# A minibinder against a Pseudomonas type III secretion effector

This site on a Pseudomonas type III secretion effector protein posed a problem of mixed chemistry. Lysines lay among aromatic rings and polar amides, and each lysine offered both a charged tip and a greasy stem. An 80-residue minibinder had to meet this surface with some balance of charge pairing, hydrogen bonding and nonpolar packing. Every structure and outcome here came from computation, with nothing measured in an assay.

Target sequence: MLDNFKVFNDPKNPSYITPQGLKTKAESPLTGHPHKDQDTRLAREIMKRPDLLKALDRDGRTGGLDAQLTRQNIYDVIRSDNPLKFKDDEQLAKDMLKNFNQLKGSFWSKDIKFADLDAKAQRPLTGDTYRDQLTQLAREVSNRSNLLQQMDNTAGPDYDGRINKKALKKLSR

Starting binder: SELLEDAINDLSGFLDEIAEIVFPDDKKKRAEAFEIAQLVFNLDDEAEENGMSDREVIRRAVKLSRRFFEFVREYLRENQ

A model of the two together, with the target as the first chain:
């Protein structure tokens, strides 16, 4: 996709590919021309995987879905080894609930602080599957500033950089 | 009640911390211990769904805590 981006990009907006453009390409009949048919098959495979399509749409800083598959988004997906890139915000909120006590800076704390997530996101991967999963969860959530804002604000009117159990329950539904 | 909900959350955190201490390298046993602690963490949802009284919640939390410590005790005996 990245190597032949111009095959799929929007003619009016060449900086990105749209899901509608991919759908139209995927619905095109095979022509017998090897390169054109390869592009059609690629579009068909992406349309079969809504998690992949959303990962390619998702902004790498905000986590926002705007139906604009940019070169940067595609590059970020190819480069990333974090399997959580395919999860939506609801699924990430469920993962945070499941790991709530481990994501806190102290087991006596009521909330996960943004600083706690940042500290865990900065940890190197160690090969311990459990610890590395927490690191990668913190990393992926930190790349979704829209989700972080929703977590902080959902339980109350003030943004205080804290995530409580109630906010995660609301977002995981 | 809010006080009971806070106590349940603290208990689940304590159990999770113990599981990390006891099972630093045994990820299968650590996961089993985490599952018990997770049942404690979810008691507020269970109580809301089933209309459980505070007394029933406390009784359930005590039973889950006993199950957790029996699991830890058995592991420590087997690995001596």
């Amino acid at each position: 996709m990245l190597d032949n981006f111009k095959v799929f990009n929007d003619p009016k907006n060449p900086s990105y590919i749209t899901p509608q453009g991919l759908k139209t390409k995927a619905e095109s009949p095979l022509t017998g021309h090897p390169h054109k048919d390869q592009d059609t098959r690629l579009a068909r495979e992406i349309m079969k995987r809504p998690d992949l399509l959303k990962a390619l749409d998702r902004d790498g800083r905000t986590g926002g879905l705007d139906a604009q598959l940019t070169r940067q988004n595609i590059y970020d997906v190819i480069r990333s080894d974090n399997p959580l890139k395919f999860k939506d915000d609801e699924q990430l909120a469920k993962d945070m609930l499941k790991n709530f006590n481990q994501l806190k800076g102290s087991f006596w704390s009521k909330d996960i602080k943004f600083a706690d997530l940042d500290a865990k996101a900065q940890r190197p991967l160690t090969g311990d599957t459990y610890r590395d999963q927490l690191t990668q969860l913190a990393r992926e959530v930190s790349n979704r500033s829209n989700l972080l804002q929703q977590m902080d604000n959902t339980a109350g009117p003030d943004y205080d950089g804290r995530i409580n159990k109630k906010a995660l329950k609301k977002l995981s539904r | 009640s809010e006080l009971l909900e806070d106590a349940i959350n603290d208990l689940s955190g304590f159990l999770d911390e113990i599981a990390e201490i006891v099972f630093p390298d045994d990820k299968k046993k650590r996961a089993e211990a985490f599952e018990i602690a997770q049942l404690v963490f979810n008691l507020d949802d269970e109580a809301e769904e089933n209309g459980m009284s505070d007394r029933e919640v406390i009784r359930r939390a005590v039973k889950l805590s006993r199950r957790f410590f029996e699991f830890v005790r058995e592991y420590l005996r087997e690995n001596q």

Binder residues run from 1 to 80, and every residue named with a higher number belongs to the target. At the start, binder helix 1 met target N101, Q102, F107 and K165. Helix 2 ran from target D128 and Y130, past L97 and F100, to K165 and K169. Each candidate was built on and compared with the baseline, the best design up to that point.

## The contact face of helix 2

F34Y+Q38M ranked lower than the starting design and was dropped. Binder Y34 rested against target Y130 as phenylalanine had, while M38 leaned on target K98, where glutamine had only grazed L97 and K98. These contacts did not explain the decline.

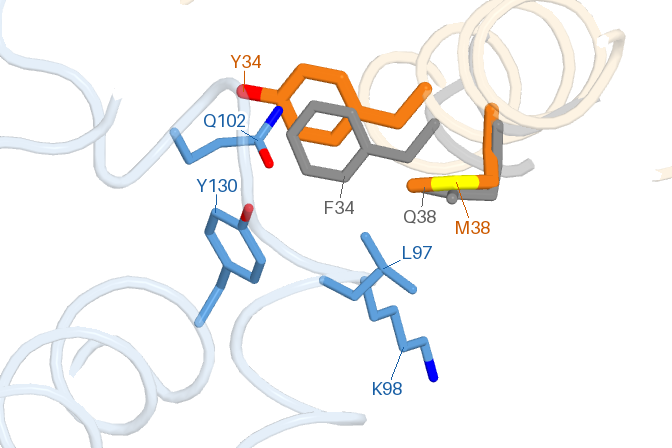
F34Y+Q38M is shown with target L97, K98, Q102 and Y130, with old side chains in gray, new ones in orange and target residues in blue. Here and below, any dashes link polar atoms that lie close in one sampled model; the text follows the consensus of the predictions, so the two can differ.

R30I+F41Y was predicted to destabilize the complex severely, so the baseline stood. Binder R30 had formed a salt bridge with target D128 and touched Y130, though it sat near the positive R131. F41 had nestled against target L97, F100 and K165, with a backbone hydrogen bond to K165. The candidate could not be placed reliably on the target, leaving no new contacts to interpret.

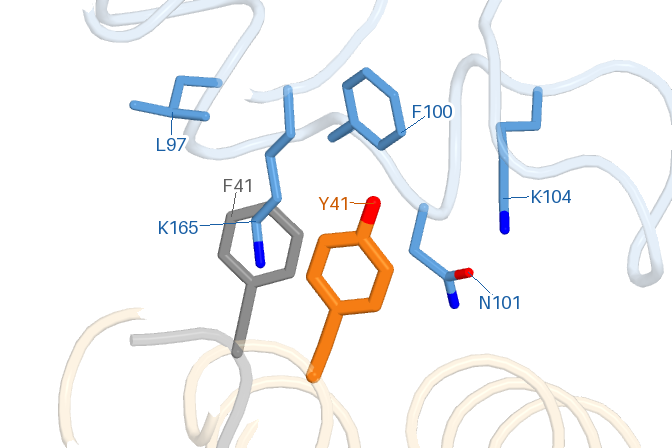
F41Y is shown with target L97, F100, N101, K104 and K165.

## Helix 1 and the Y130 patch

N9I+D16T was expected to enhance affinity and became the baseline. On helix 1, N9 had hydrogen-bonded to target K165, and D16 to N101 and Q102. I9 and T16 packed against those same partners without the hydrogen bonds. Binder E2 also gained a salt bridge to target K166, and D6 reached K110. Packing may have served better than polar bonds that compete with water, although neither replacement was tested alone.

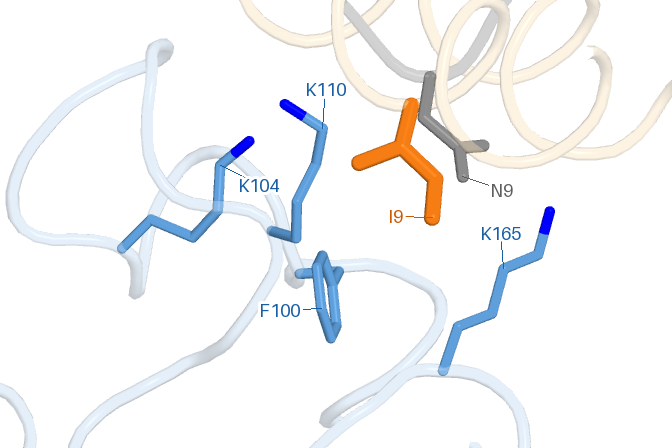
N9I is shown with target F100, K104, K110 and K165.

K27E+F34L, on helix 2, ranked higher and was carried forward. The smaller L34 kept the contact with target Y130, and binder E20 gained one with that ring. Meanwhile, E27 put a negative charge near target D128, which K27 had touched, and the salt bridges from binder E2 and R30 disappeared. A better fit around Y130 plausibly outweighed the poorer charge pairing.

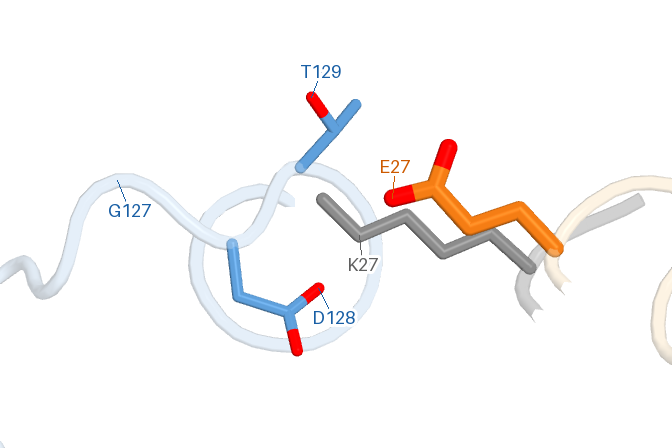
K27E is shown with target G127, D128 and T129.

With G13N+Q38F, predicted affinity fell sharply, and neither replacement was kept. Binder G13 had skimmed target N101, K104 and F107, whereas N13 pressed against N101 and F107 and hydrogen-bonded to the F107 backbone. F38 lay against target K98, as Q38 had. Binder T16 gained a hydrogen bond to N101 and E35 a salt bridge to K98, but I9 and D10 lost their packing with K110, as did E20 with Y130. The added bulk may have shifted the binder on the target.

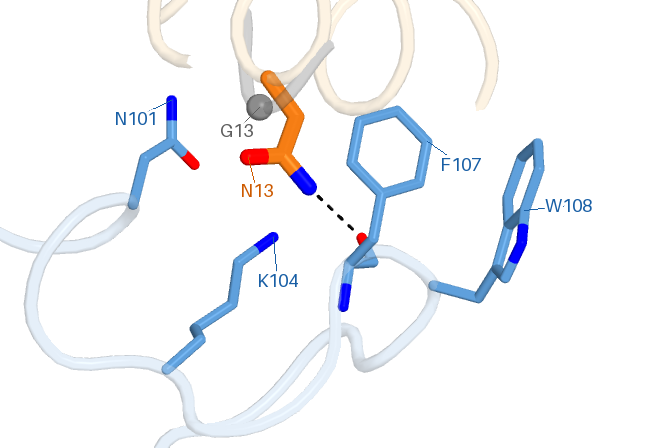
G13N is shown with target N101, K104, F107 and W108.

## The target's aromatic residues and lysines

L34F+F41Y ranked far lower and was set aside. In the baseline, binder L34 met target Y130 and F41 met L97, F100 and K165, but the candidate had no dependable bound arrangement. Because F34 had been accommodated in earlier baselines, suspicion fell mainly on the added hydroxyl at position 41.

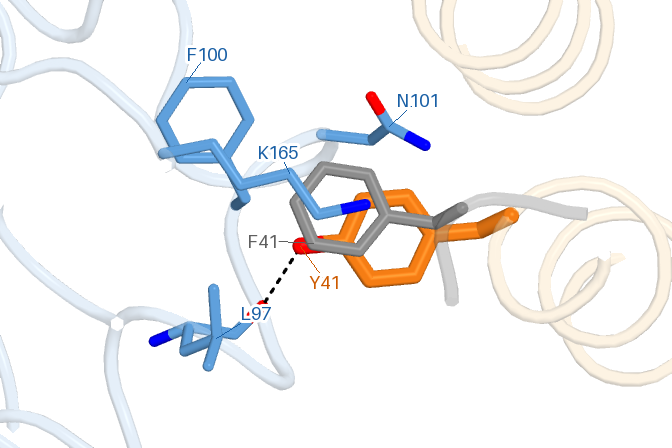
F41Y is shown with target L97, F100, N101 and K165.

D6W+E20L was expected to reduce affinity, leaving the baseline unchanged. On helix 1, W6 touched target K110 as aspartate had. L20 stayed against target Y130 but could not make the hydrogen bond that E20 had supplied. Losing that bond, or the negative charge beside K110, could have accounted for the result.

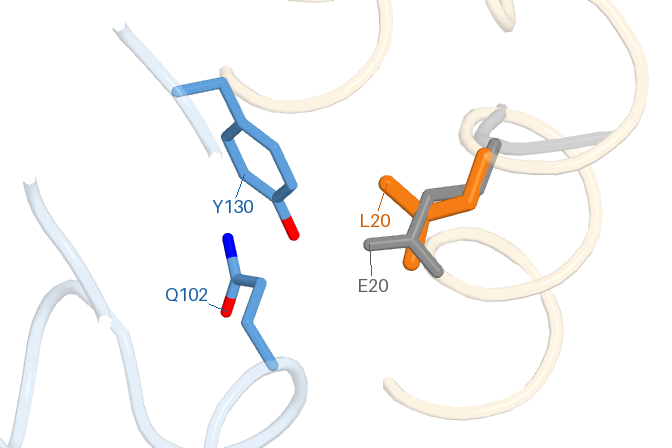
E20L is shown with target Q102 and Y130.

D10I+D45N was predicted to stabilize the complex, and both replacements entered the baseline. Binder position 10 gave up its salt bridge and packing with target K110 to lie against W108, a natural partner for isoleucine. On helix 2, N45 held target K169 by a hydrogen bond in place of a salt bridge. Binder D6 took over the charge pairing with K110, while I9 gained contact with F100 and a backbone hydrogen bond to K104. Helix 1 seemed to have gained nonpolar contact while K110 and K169 still had polar partners.

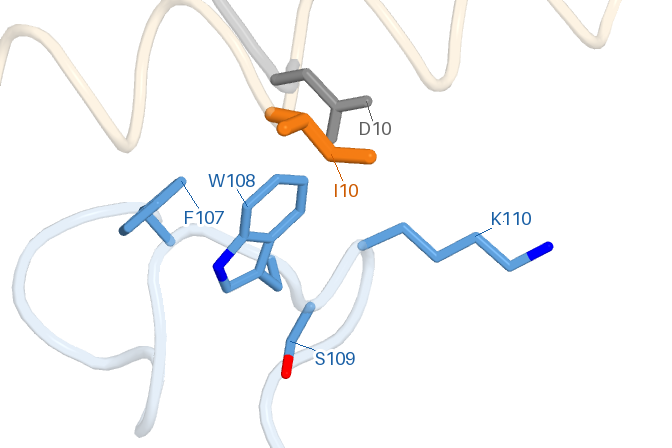
D10I is shown with target F107, W108, S109 and K110.

For F41Y+D44N, the prediction was a large loss of affinity, and the baseline was retained. Binder Y41 still met target F100 and K165 and now touched N101, but it traded packing with L97 for a hydrogen bond to that residue's backbone and lost its own backbone bond to K165. N44 merely brushed K165, where D44 had formed salt bridges with K165 and K169. Binder I9 and S12 also lost contacts, and gains at I10, E27 and R30 did not compensate. Either the hydroxyl or the missing charge could have been responsible.

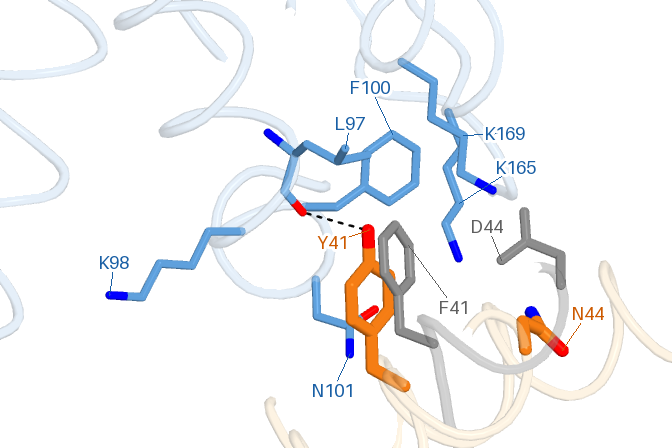
F41Y+D44N is shown with target L97, K98, F100, N101, K165 and K169.

## Target N101 and the ends of helix 2

S12Q+R30L ranked much lower and was discarded. Binder Q12 hydrogen-bonded to target N101 and lay against it, but lacked the backbone bond of S12. G13 picked up such a bond, while T16 lost its packing with N101. L30 touched target Y130 as arginine had. Crowding at N101 was one possible cause, and removal of the arginine another.

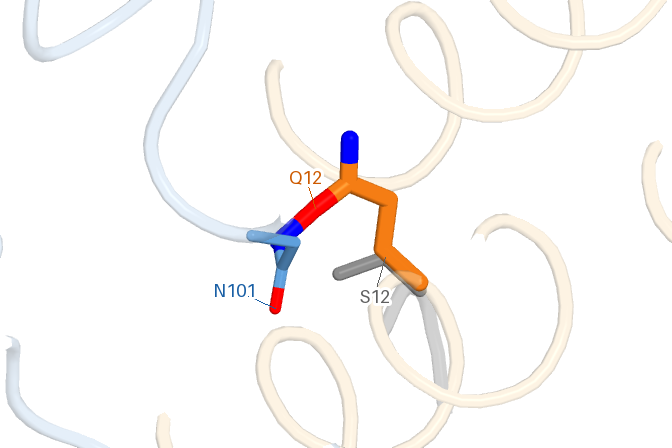
S12Q is shown with target N101.

R30E+D44P was predicted to destabilize the complex greatly and went no further. It reversed the charge of binder R30, beside target Y130, and removed the acid that paired with K165 and K169. No trustworthy placement emerged. Proline may also have distorted helix 2, since it lacks the backbone amide hydrogen used in helical bonding.

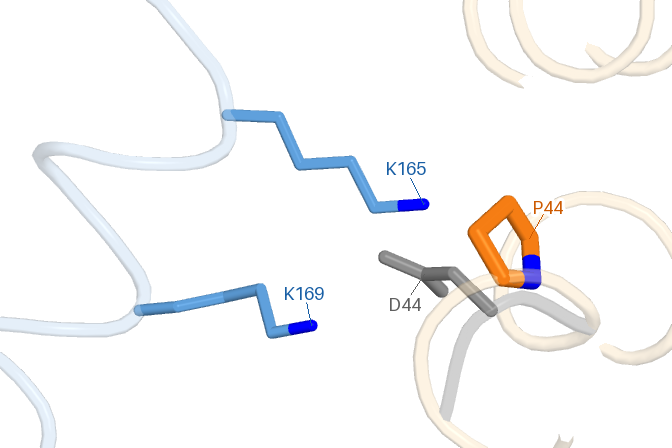
D44P is shown with target K165 and K169, with the variant laid onto the earlier design's pose.

## Around target F107, K98 and N101

E17I+Q38S ranked about level with the baseline and was not adopted. Binder position 17 made only glancing contact with target F107 as either glutamate or isoleucine. Q38 had hydrogen-bonded to the backbone of target L97 and rested on K98, whereas the shorter serine found no lasting partner. Those glutamine contacts therefore appeared dispensable.

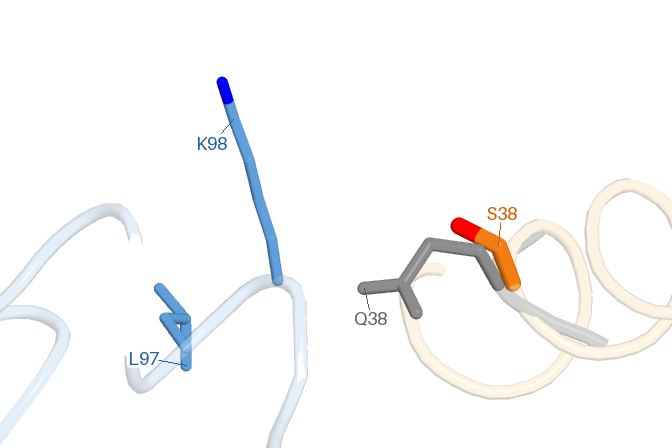
Q38S is shown with target L97 and K98.

E17F+E27P left predicted affinity essentially unchanged, and the baseline stayed. Binder F17 made fuller contact with target F107, and P27 removed the like charge near D128 without forming a steady contact. I9 lost its backbone hydrogen bond to target K104. These effects may have been small or may have cancelled.

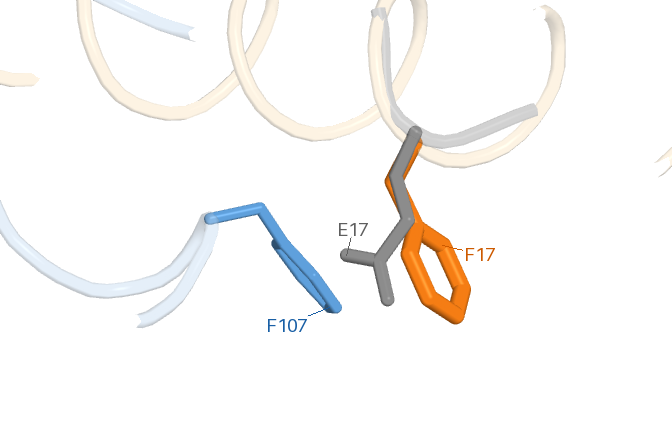
E17F is shown with target F107.

S12G+E27A made little difference to predicted stability and was not kept. Binder G12 preserved the backbone hydrogen bond to target N101 while losing the side-chain one. A27 removed the charge near D128 and had no consistent partner, and I10 gained contact with target F107. The serine hydroxyl thus seemed unnecessary, at least in this pairing.

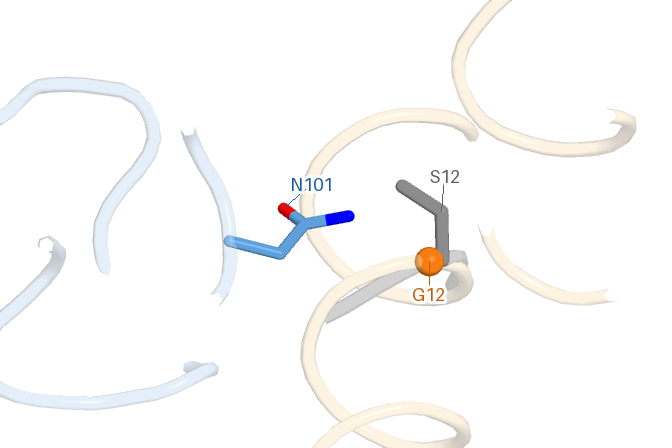
S12G is shown with target N101.

T16V+E17D was expected to leave affinity about the same, so the baseline held. Binder V16, similar in shape to threonine, kept the packing with target N101 and Q102, suggesting that shape mattered more there than the hydroxyl. Binder D17 and I10 settled against target F107, which E17 had only grazed, while I9 and S12 lost their backbone hydrogen bonds to K104 and N101.

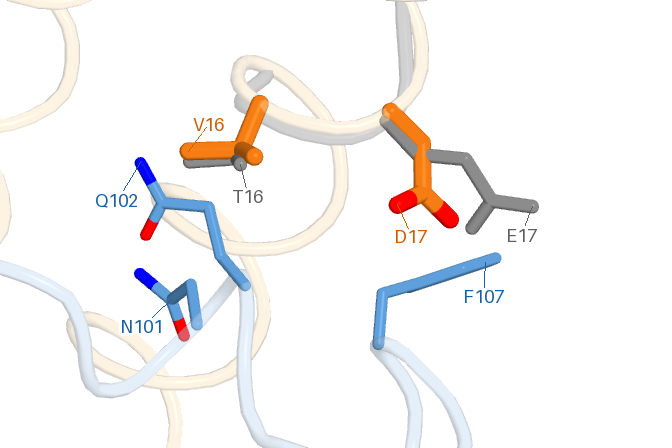
T16V+E17D is shown with target N101, Q102 and F107.

## The whole interface

The best design carried N9I+D10I+D16T+K27E+F34L+D45N. It ranked far higher than the start, and its interface was predicted with confidence.

Final binder: SELLEDAIIILSGFLTEIAEIVFPDDEKKRAEALEIAQLVFNLDNEAEENGMSDREVIRRAVKLSRRFFEFVREYLRENQ

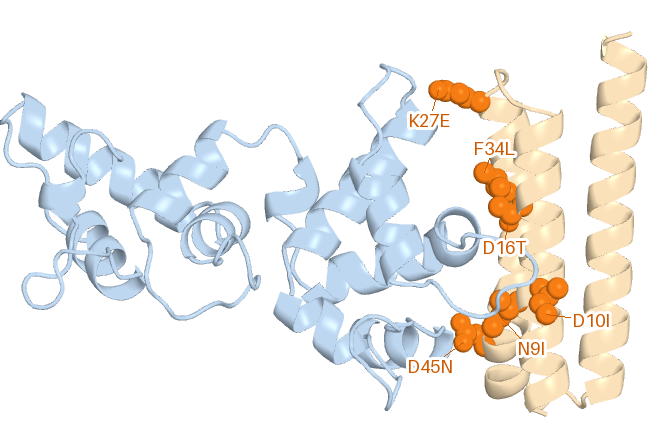
The final complex is shown with the target in pale blue, the binder in pale orange and side chains that differ from the start as orange spheres.

Because replacements came in pairs, preferences at single positions remained inferences. On binder helix 1, the predictions favored branched nonpolar side chains at 9 and 10, against target F100, W108 and nearby lysines, and a compact threonine or valine at 16. They also favored small residues at 12 and 13 beside target N101, an acid at 6 for K110, and a hydrogen-bonding glutamate at 20 for Y130. Binder F14 lay against target F107 but was never varied.

On helix 2, the predictions favored arginine at 30 and leucine at 34 against target Y130, phenylalanine at 41 against L97 and F100, and aspartate at 44 for K165 and K169. A neutral amide sufficed at 45, and positions 17 and 27 tolerated varied chemistry. The changes to avoid were those found only in candidates that ranked far lower, chiefly tyrosine at 41, removal of R30 or D44, and added bulk at 12 or 13.